# Redesigning a minibinder for a Verrucomicrobiota manganese transport protein

The target was a manganese transport protein from Verrucomicrobiota.

Target sequence: MYQKILVALDASASDQELLPAITQLATLMQSQLLLVHVADGWAARNFDQLKLAESEEMKQDLNYLETTAASLRSTSGLTVNIRLVLGEPPDQLLKVAAEENIDLIALASHGHRLIGDIIHGSTIDAVRHKATVPLFVVPPKRTP

Starting binder: DEELIEKVKEEAEQIRKIFKLFYKQGLGVPMFFPVDGEYYVAGPVENEENEDEFILEVYHDHDDELDLVLEIEFDLNED

Predicted structure:
């Protein structure tokens, strides 16, 4: 069950909650991980004006993915691959999931803990209505 | 439909060890899953009457409303 998991990273604090949880799940299920970040497609639409800034941001995003993957491989022994894509997160996550034969998508809830609030998160709302695979959603930790 | 609910229960049973793993850590991680073109969400809750169990609540996600369709008790000490 769950041979290949897509992990949606957005280079924010929510990744810090998502990664430990998905690492435990993948260890339990003996899964491979595909770390995916969807970079904003706005720069592609305005290519002439922001080309240099976009290039540096994409390099930073790619470096984040590579560093994160190396850390996970070192600490967990899991097979971890990365993919950086441009565009709208829900569309690109679903596209990559189909292209890579993903059988689980892992997402953070971005500050929501209640299921009734989680379903209205912008990415989760869009993905769950079109997904053909399960979603694993990691809420923020409860503060003591 | 009884056939659909039985398939939903079977899916929830197959993923129970995931909920056990995170419930023992105090994490209520929801999972969403499709069954026959419908979408469901499962999440663990405390069994106030039996601390050796947790209850998995399963909701039908329909038109952005959550309708409880199943409650499944799981023993924390058994896989």
């Amino acid at each position: 069950m769950y041979q290949k998991i897509l992990v949606a990273l957005d280079a924010s604090a929510s990744d810090q909650e998502l990664l430990p949880a998905i690492t435990q799940l993948a260890t339990l299920m003996q899964s491979q991980l595909l770390l995916v970040h969807v970079a904003d497609g706005w720069a592609a639409r305005n290519f002439d004006q922001l080309k240099l800034a976009e290039s540096e941001e994409m390099k930073q995003d790619l470096n984040y993915l590579e560093t994160t993957a190396a850390s996970l491989r070192s600490t967990s022994g899991l097979t971890v691959n990365i993919r950086l894509v441009l565009g709208e997160p829900p569309d690109q996550l679903l596209k990559v999931a189909a292209e890579e034969n993903i059988d689980l998508i892992a997402l953070a809830s971005h500050g929501h803990r209640l299921i009734g609030d989680i379903i209205h998160g912008s990415t989760i709302d869009a993905v769950r209505h079109k997904a053909t695979v399960p979603l694993f959603v990691v809420p923020p930790k409860r503060t003591p | 439909d009884e056939e659909l609910i039985e398939k939903v229960k079977e899916e929830a049973e197959q993923i129970r060890k995931i909920f056990k793993l995170f419930y023992k850590q105090g994490l209520g991680v929801p999972m969403f899953f499709p069954v026959d073109g419908e979408y469901y969400v499962a999440g663990p809750v405390e069994n106030e009457e039996n601390e050796d169990e947790f209850i998995l609540e399963v909701y039908h996600d329909h038109d952005d409303e959550l309708d409880l369709v199943l409650e499944i008790e799981f023993d924390l000490n058994e896989d």

All structures and outcomes here came from computational prediction, not measurement.

## Candidate 1

With tyrosine in place of Ile18 and methionine in place of Phe32, the binder's predicted interaction with the target suffered badly. Phe32, on the first strand, had lain against the target's Ile118, Ile119, Arg128, Leu135 and Val137. Methionine kept the backbone hydrogen bond to Leu135 but lost Ile118 and Val137. On the first helix, Tyr18 gave up the target's Tyr2 and Met29 and reached Phe136. Either substitution could have been responsible, and the starting design remained the reference.

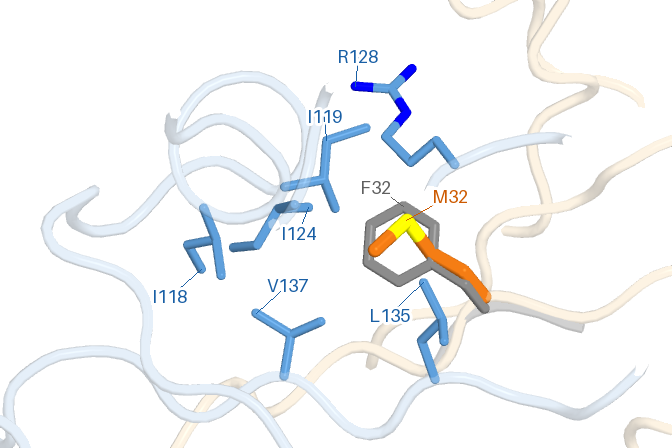
Methionine (orange) in place of Phe32 (gray), with target residues including Ile118, Leu135 and Val137 in blue. The close-ups each come from a single predicted structure, whose polar contacts are dashed; the description keeps to bonds found in a majority of the models.

## Candidate 2

Tyrosine in place of Phe32 was predicted to bind less strongly than the reference. The ring kept most of its target neighbors, trading Ile119 for Ile124. Tyrosine adds only a hydroxyl, so this largely nonpolar site probably had trouble accommodating a polar group or the extra length.

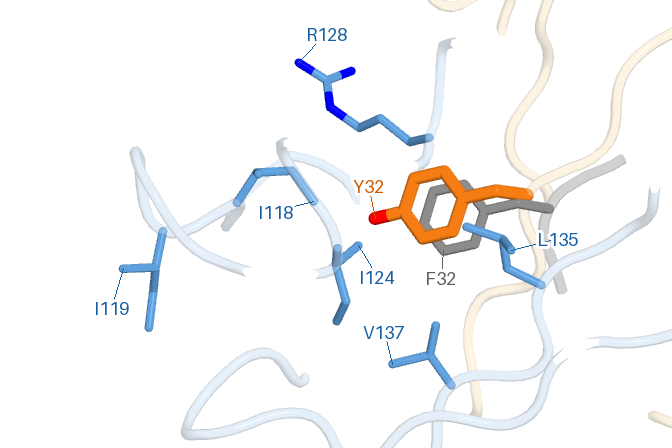
Tyrosine in place of Phe32, with the target's Ile118, Ile119, Ile124 and Leu135.

## Candidate 3

The variant with leucine in place of Pro34 showed essentially unchanged binding in the model. Proline, further along the first strand, had touched the target's Val133 and Pro134, whereas leucine touched Thr132 and Val133. One nonpolar contact seemed as good as another, and proline stayed.

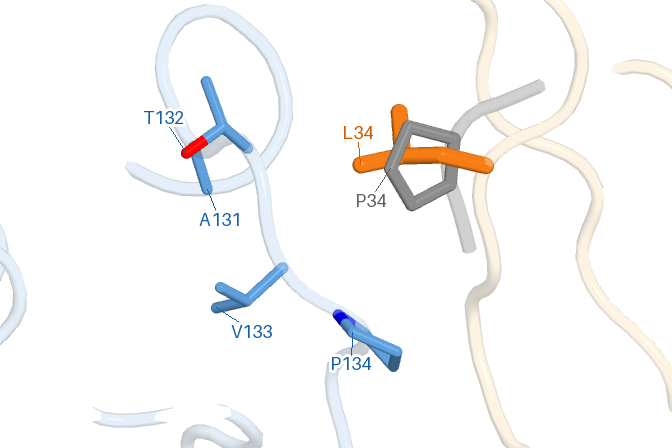
Leucine in place of Pro34, beside the target's Thr132, Val133 and Pro134.

## Candidate 4

Once tryptophan replaced Leu21, methionine replaced Phe22 and alanine replaced Leu66, the binder was predicted to grip far more loosely. On its helix, Trp21 met the target's Leu28 instead of Gln24, while Met22 kept Leu25 and Phe136 but lost Ala21 and Gln24. On the fourth strand, alanine fell short of the target's Ile115 and Ile119, which leucine had covered. Thinner packing in two places was a plausible cause, though the individual effects could not be separated.

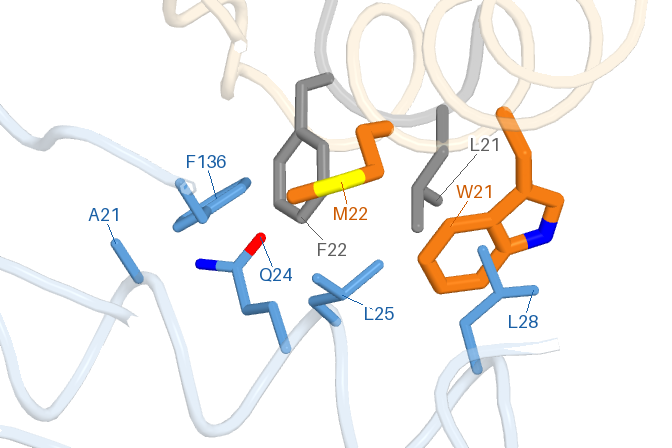
Methionine in place of Phe22 and tryptophan in place of Leu21, with the old binder overlaid on the new pose, near the target's Ala21, Gln24, Leu25, Leu28 and Phe136.

## Candidate 5

Valine in place of Leu21, histidine in place of Phe32 and glutamate in place of Asp64 were together expected to weaken the complex greatly. The smaller, more polar histidine kept only Leu135 of phenylalanine's target partners. Val21 met the target's Leu28 instead of Gln24, and Glu64, in a loop, retained the salt bridge to the target's Arg128 but lost His120 and His129. The stripped packing at position 32 was a likely contributor.

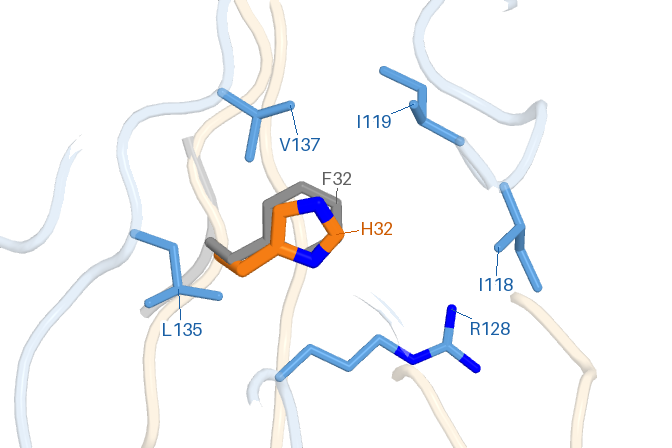
Histidine in place of Phe32, with the target's Ile118, Ile119, Arg128, Leu135 and Val137.

## Candidate 6

With asparagine in place of Asp61, the modelled interaction suffered. The aspartate, on the binder's third strand, had formed a salt bridge with the target's Arg128, while neutral asparagine offered only a hydrogen bond. The two are nearly the same size, which suggested that the negative charge mattered.

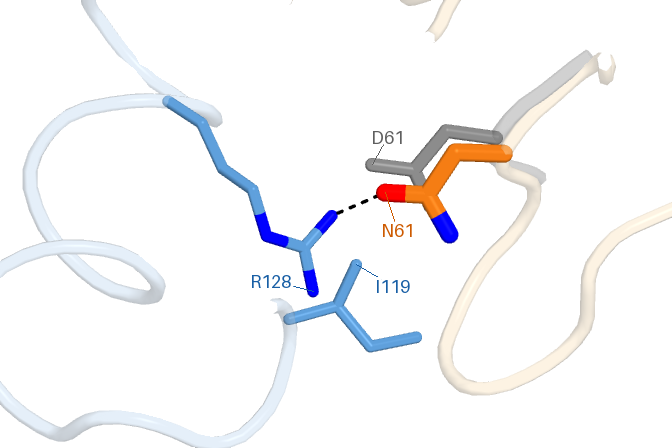
Asparagine in place of Asp61, near the target's Ile119 and Arg128.

## Candidate 7

Phenylalanine in place of Tyr39, with lysine in place of Gly43, was predicted to bind more strongly than the reference. Both positions lie on the second strand. Tyr39 had touched the target's Arg128 and Leu135 and hydrogen-bonded to the Val133 backbone; phenylalanine rested against His129 instead, and the binder's Asp61 gained hydrogen bonds to that histidine. Lysine laid its long side chain against the target's Ile115, which glycine had only grazed. Either change may have helped, and the pair became the new reference.

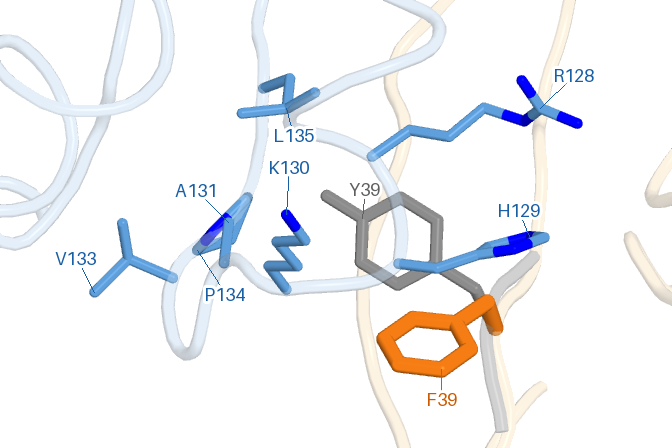
Phenylalanine in place of Tyr39, with the target's Arg128, His129, Val133 and Leu135.

## Candidate 8

The variant with phenylalanine in place of Pro30 showed better predicted binding. In the reference, this first-strand proline had contacted only the target's Val137. Phenylalanine preserved the backbone hydrogen bond there and also reached Ile115, Ile118 and Pro139. The larger ring apparently covered hydrophobic surface that proline had left open, and it was carried forward.

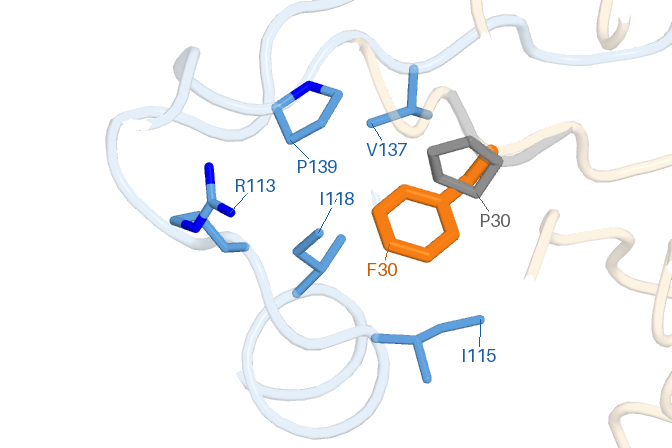
Phenylalanine in place of Pro30, among the target's Ile115, Ile118, Val137 and Pro139.

## Candidate 9

Once isoleucine replaced Leu27, proline replaced Gly28 and phenylalanine replaced Leu66, the binder was expected to hold the target more tightly. In the loop before the first strand, Ile27 largely gave up leucine's contacts with the target's Val138 and Pro139, while Pro28 settled against Pro139, which glycine had hardly reached. Phe66 covered the target's Ile115 and Ile119, as leucine had, and the binder's Lys43 gained a hydrogen bond to the backbone of the target's Arg113. A stiffer loop or a broader side chain at position 66 could have explained the gain. All three substitutions entered the reference.

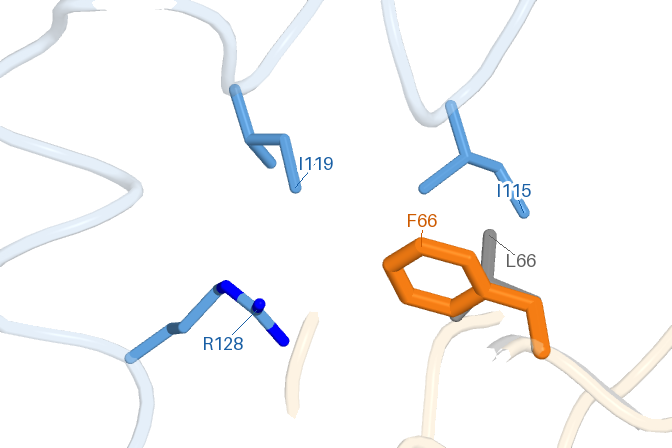
Phenylalanine in place of Leu66, with the target's Ile115, Ile119 and Arg128.

## Candidate 10

Arginine in place of Lys17 was expected to leave the complex much as it was. On the binder's helix, arginine leaned against the target's Leu28, which lysine had only brushed. This peripheral contact seemed to add little, so lysine stayed.

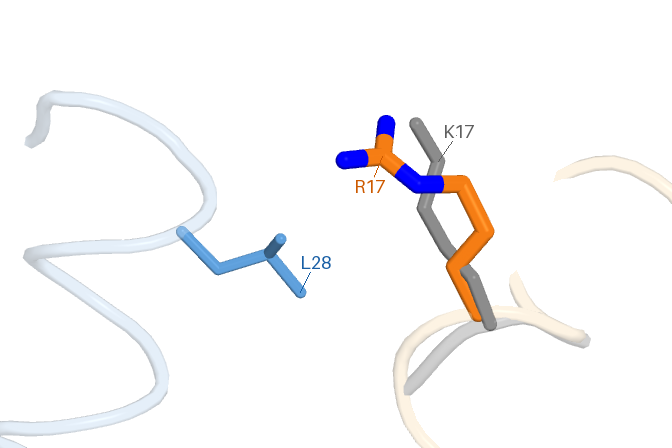
Arginine in place of Lys17, beside the target's Leu28.

## Candidate 11

With glycine in place of Asp63, the predicted interaction was essentially unaffected. This loop aspartate had made no lasting target contact. Glycine formed a backbone hydrogen bond to the target's Arg128, while the binder's Asp64 lost its salt bridge to the same arginine. The two effects may have cancelled, and the reference stood.

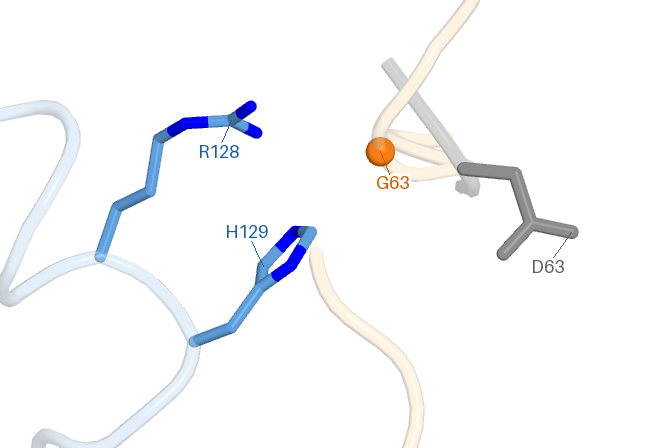
Glycine in place of Asp63, near the target's Arg128 and His129.

## Candidate 12

Aspartate in place of Glu49, together with glycine in place of Asp63, was predicted to bind about as strongly as the reference. Loop position 49 made no lasting target contact with either acid, and the same exchange of bonds occurred at the target's Arg128. Neither substitution was kept.

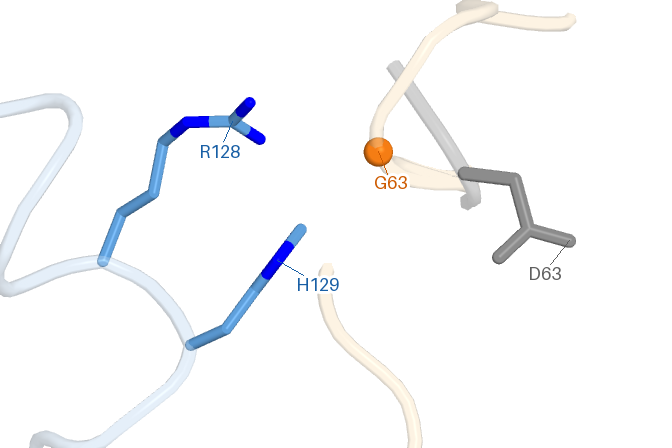
Glycine in place of Asp63 in the double variant, with the target's Arg128 and His129.

## Candidate 13

The variant with isoleucine in place of Phe22 and leucine in place of Phe32 showed far poorer binding in the model. Ile22 lost the target's Ala21 and Gln24. Leu32 kept Arg128 and Leu135 but missed Ile115, Ile118, Ile119, Ile124 and Val137, and the binder's Ile18 also lost several contacts. Both replacements were hydrophobic, so size and shape probably mattered at one or both sites.

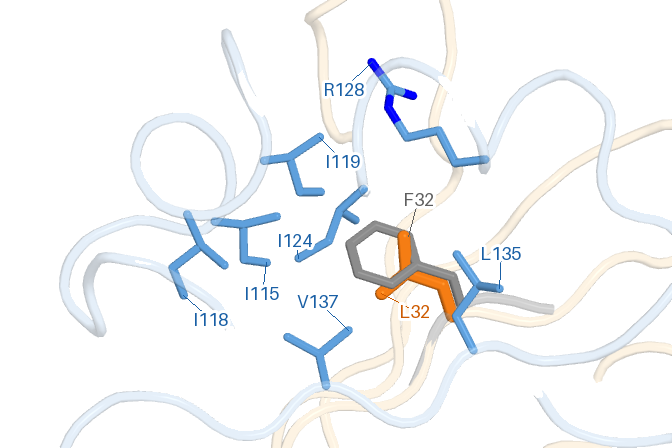
Leucine in place of Phe32, with the target's Ile115, Ile118, Ile119, Ile124, Leu135 and Val137.

## Candidate 14

Once arginine replaced both Glu6 and Lys17, the binder was predicted to grip about as tightly as the reference. Helix position 6 stayed clear of the target with either charge, and Arg17 again met the target's Leu28 without evident benefit. Both were left behind.

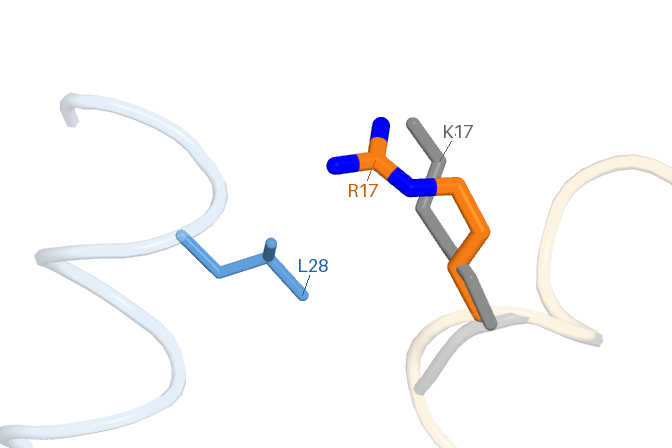
Arginine in place of Lys17 in the double variant, next to the target's Leu28.

## Candidate 15

Serine in place of Pro34 was expected to make little difference to the complex. Proline's contact with the target's Thr132 disappeared, as did the contact between the binder's Phe33 and the target's Pro134. As with leucine earlier, the result suggested that this end of the strand contributed little. Proline remained.

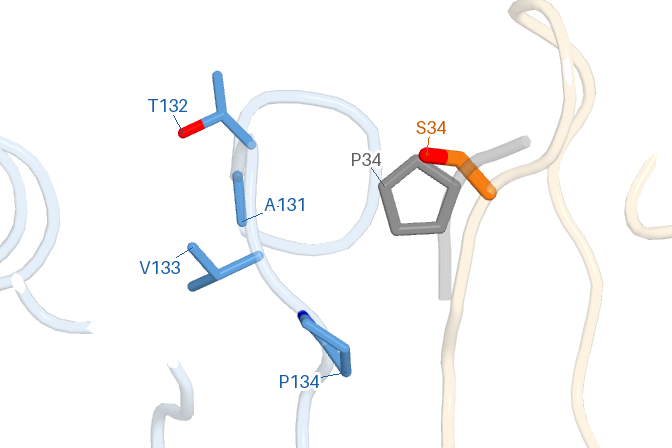
Serine in place of Pro34, near the target's Thr132 and Pro134.

## Candidate 16

With serine in place of Lys17, the modelled interaction was again about the same. Serine skimmed the target's Met29 where lysine had skimmed Leu28. Neither length nor charge seemed important here, and the reference was retained.

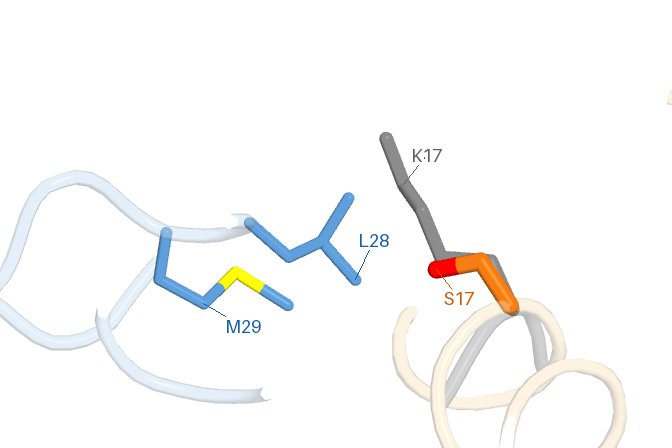
Serine in place of Lys17, with the target's Leu28 and Met29.

## Candidate 17

Leucine in place of Val41 was predicted to bind about as strongly as the reference. Both side chains reached the target's Ile115 from the second strand. The binder's Phe30 and Phe32 lost some contacts while Pro34 and Phe39 gained others, so the extra bulk may simply have redistributed the packing. Valine stayed.

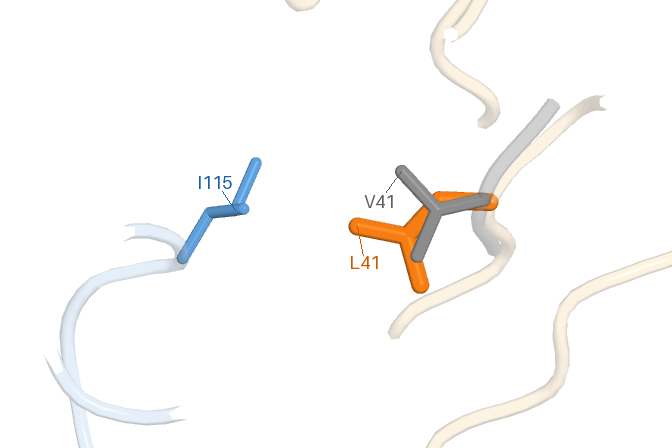
Leucine in place of Val41, against the target's Ile115.

## The resulting design

The best design overall was candidate 9, carrying Ile27, Pro28, Phe30, Phe39, Lys43 and Phe66. It was predicted to bind far better than the starting binder, with a confidently modelled interface.

Final binder: DEELIEKVKEEAEQIRKIFKLFYKQGIPVFMFFPVDGEFYVAKPVENEENEDEFILEVYHDHDDEFDLVLEIEFDLNED

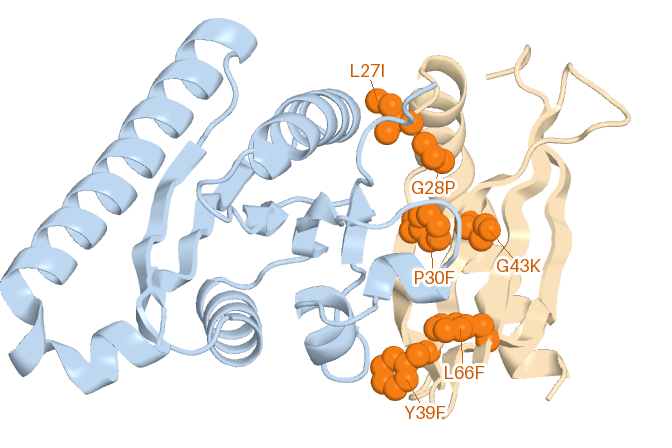
The final complex, with the target in pale blue, the binder in pale orange and the substituted side chains as orange spheres.

## What the target wants

The predictions favored a binder strand hydrogen-bonded to the backbone of the target's Leu135 and Val137, with phenylalanines at binder positions 30 and 32 covering the hydrophobic patch around the target's Ile115, Ile118 and Ile119. Every variant that replaced Phe32 fared worse, although only tyrosine was tested alone. The binder's Val41, Lys43 and Phe66 also lay against this patch, with Phe39 on the target's His129 and Pro28 on its Pro139. Of these, all but Val41 arrived in combinations, so their separate value remained uncertain.

On the binder's helix, the models favored keeping Ile18 and Phe22 against the target's Leu25 and Phe136, though again the evidence came from combined substitutions. They also favored a negative charge at binder position 61, facing the target's Arg128. Binder positions 6, 17, 34, 49 and 63 tolerated the changes tried. The predictions argued against neutralizing Asp61, putting a polar group at position 32, or making combinations that shrank the side chains at positions 22, 32 or 66.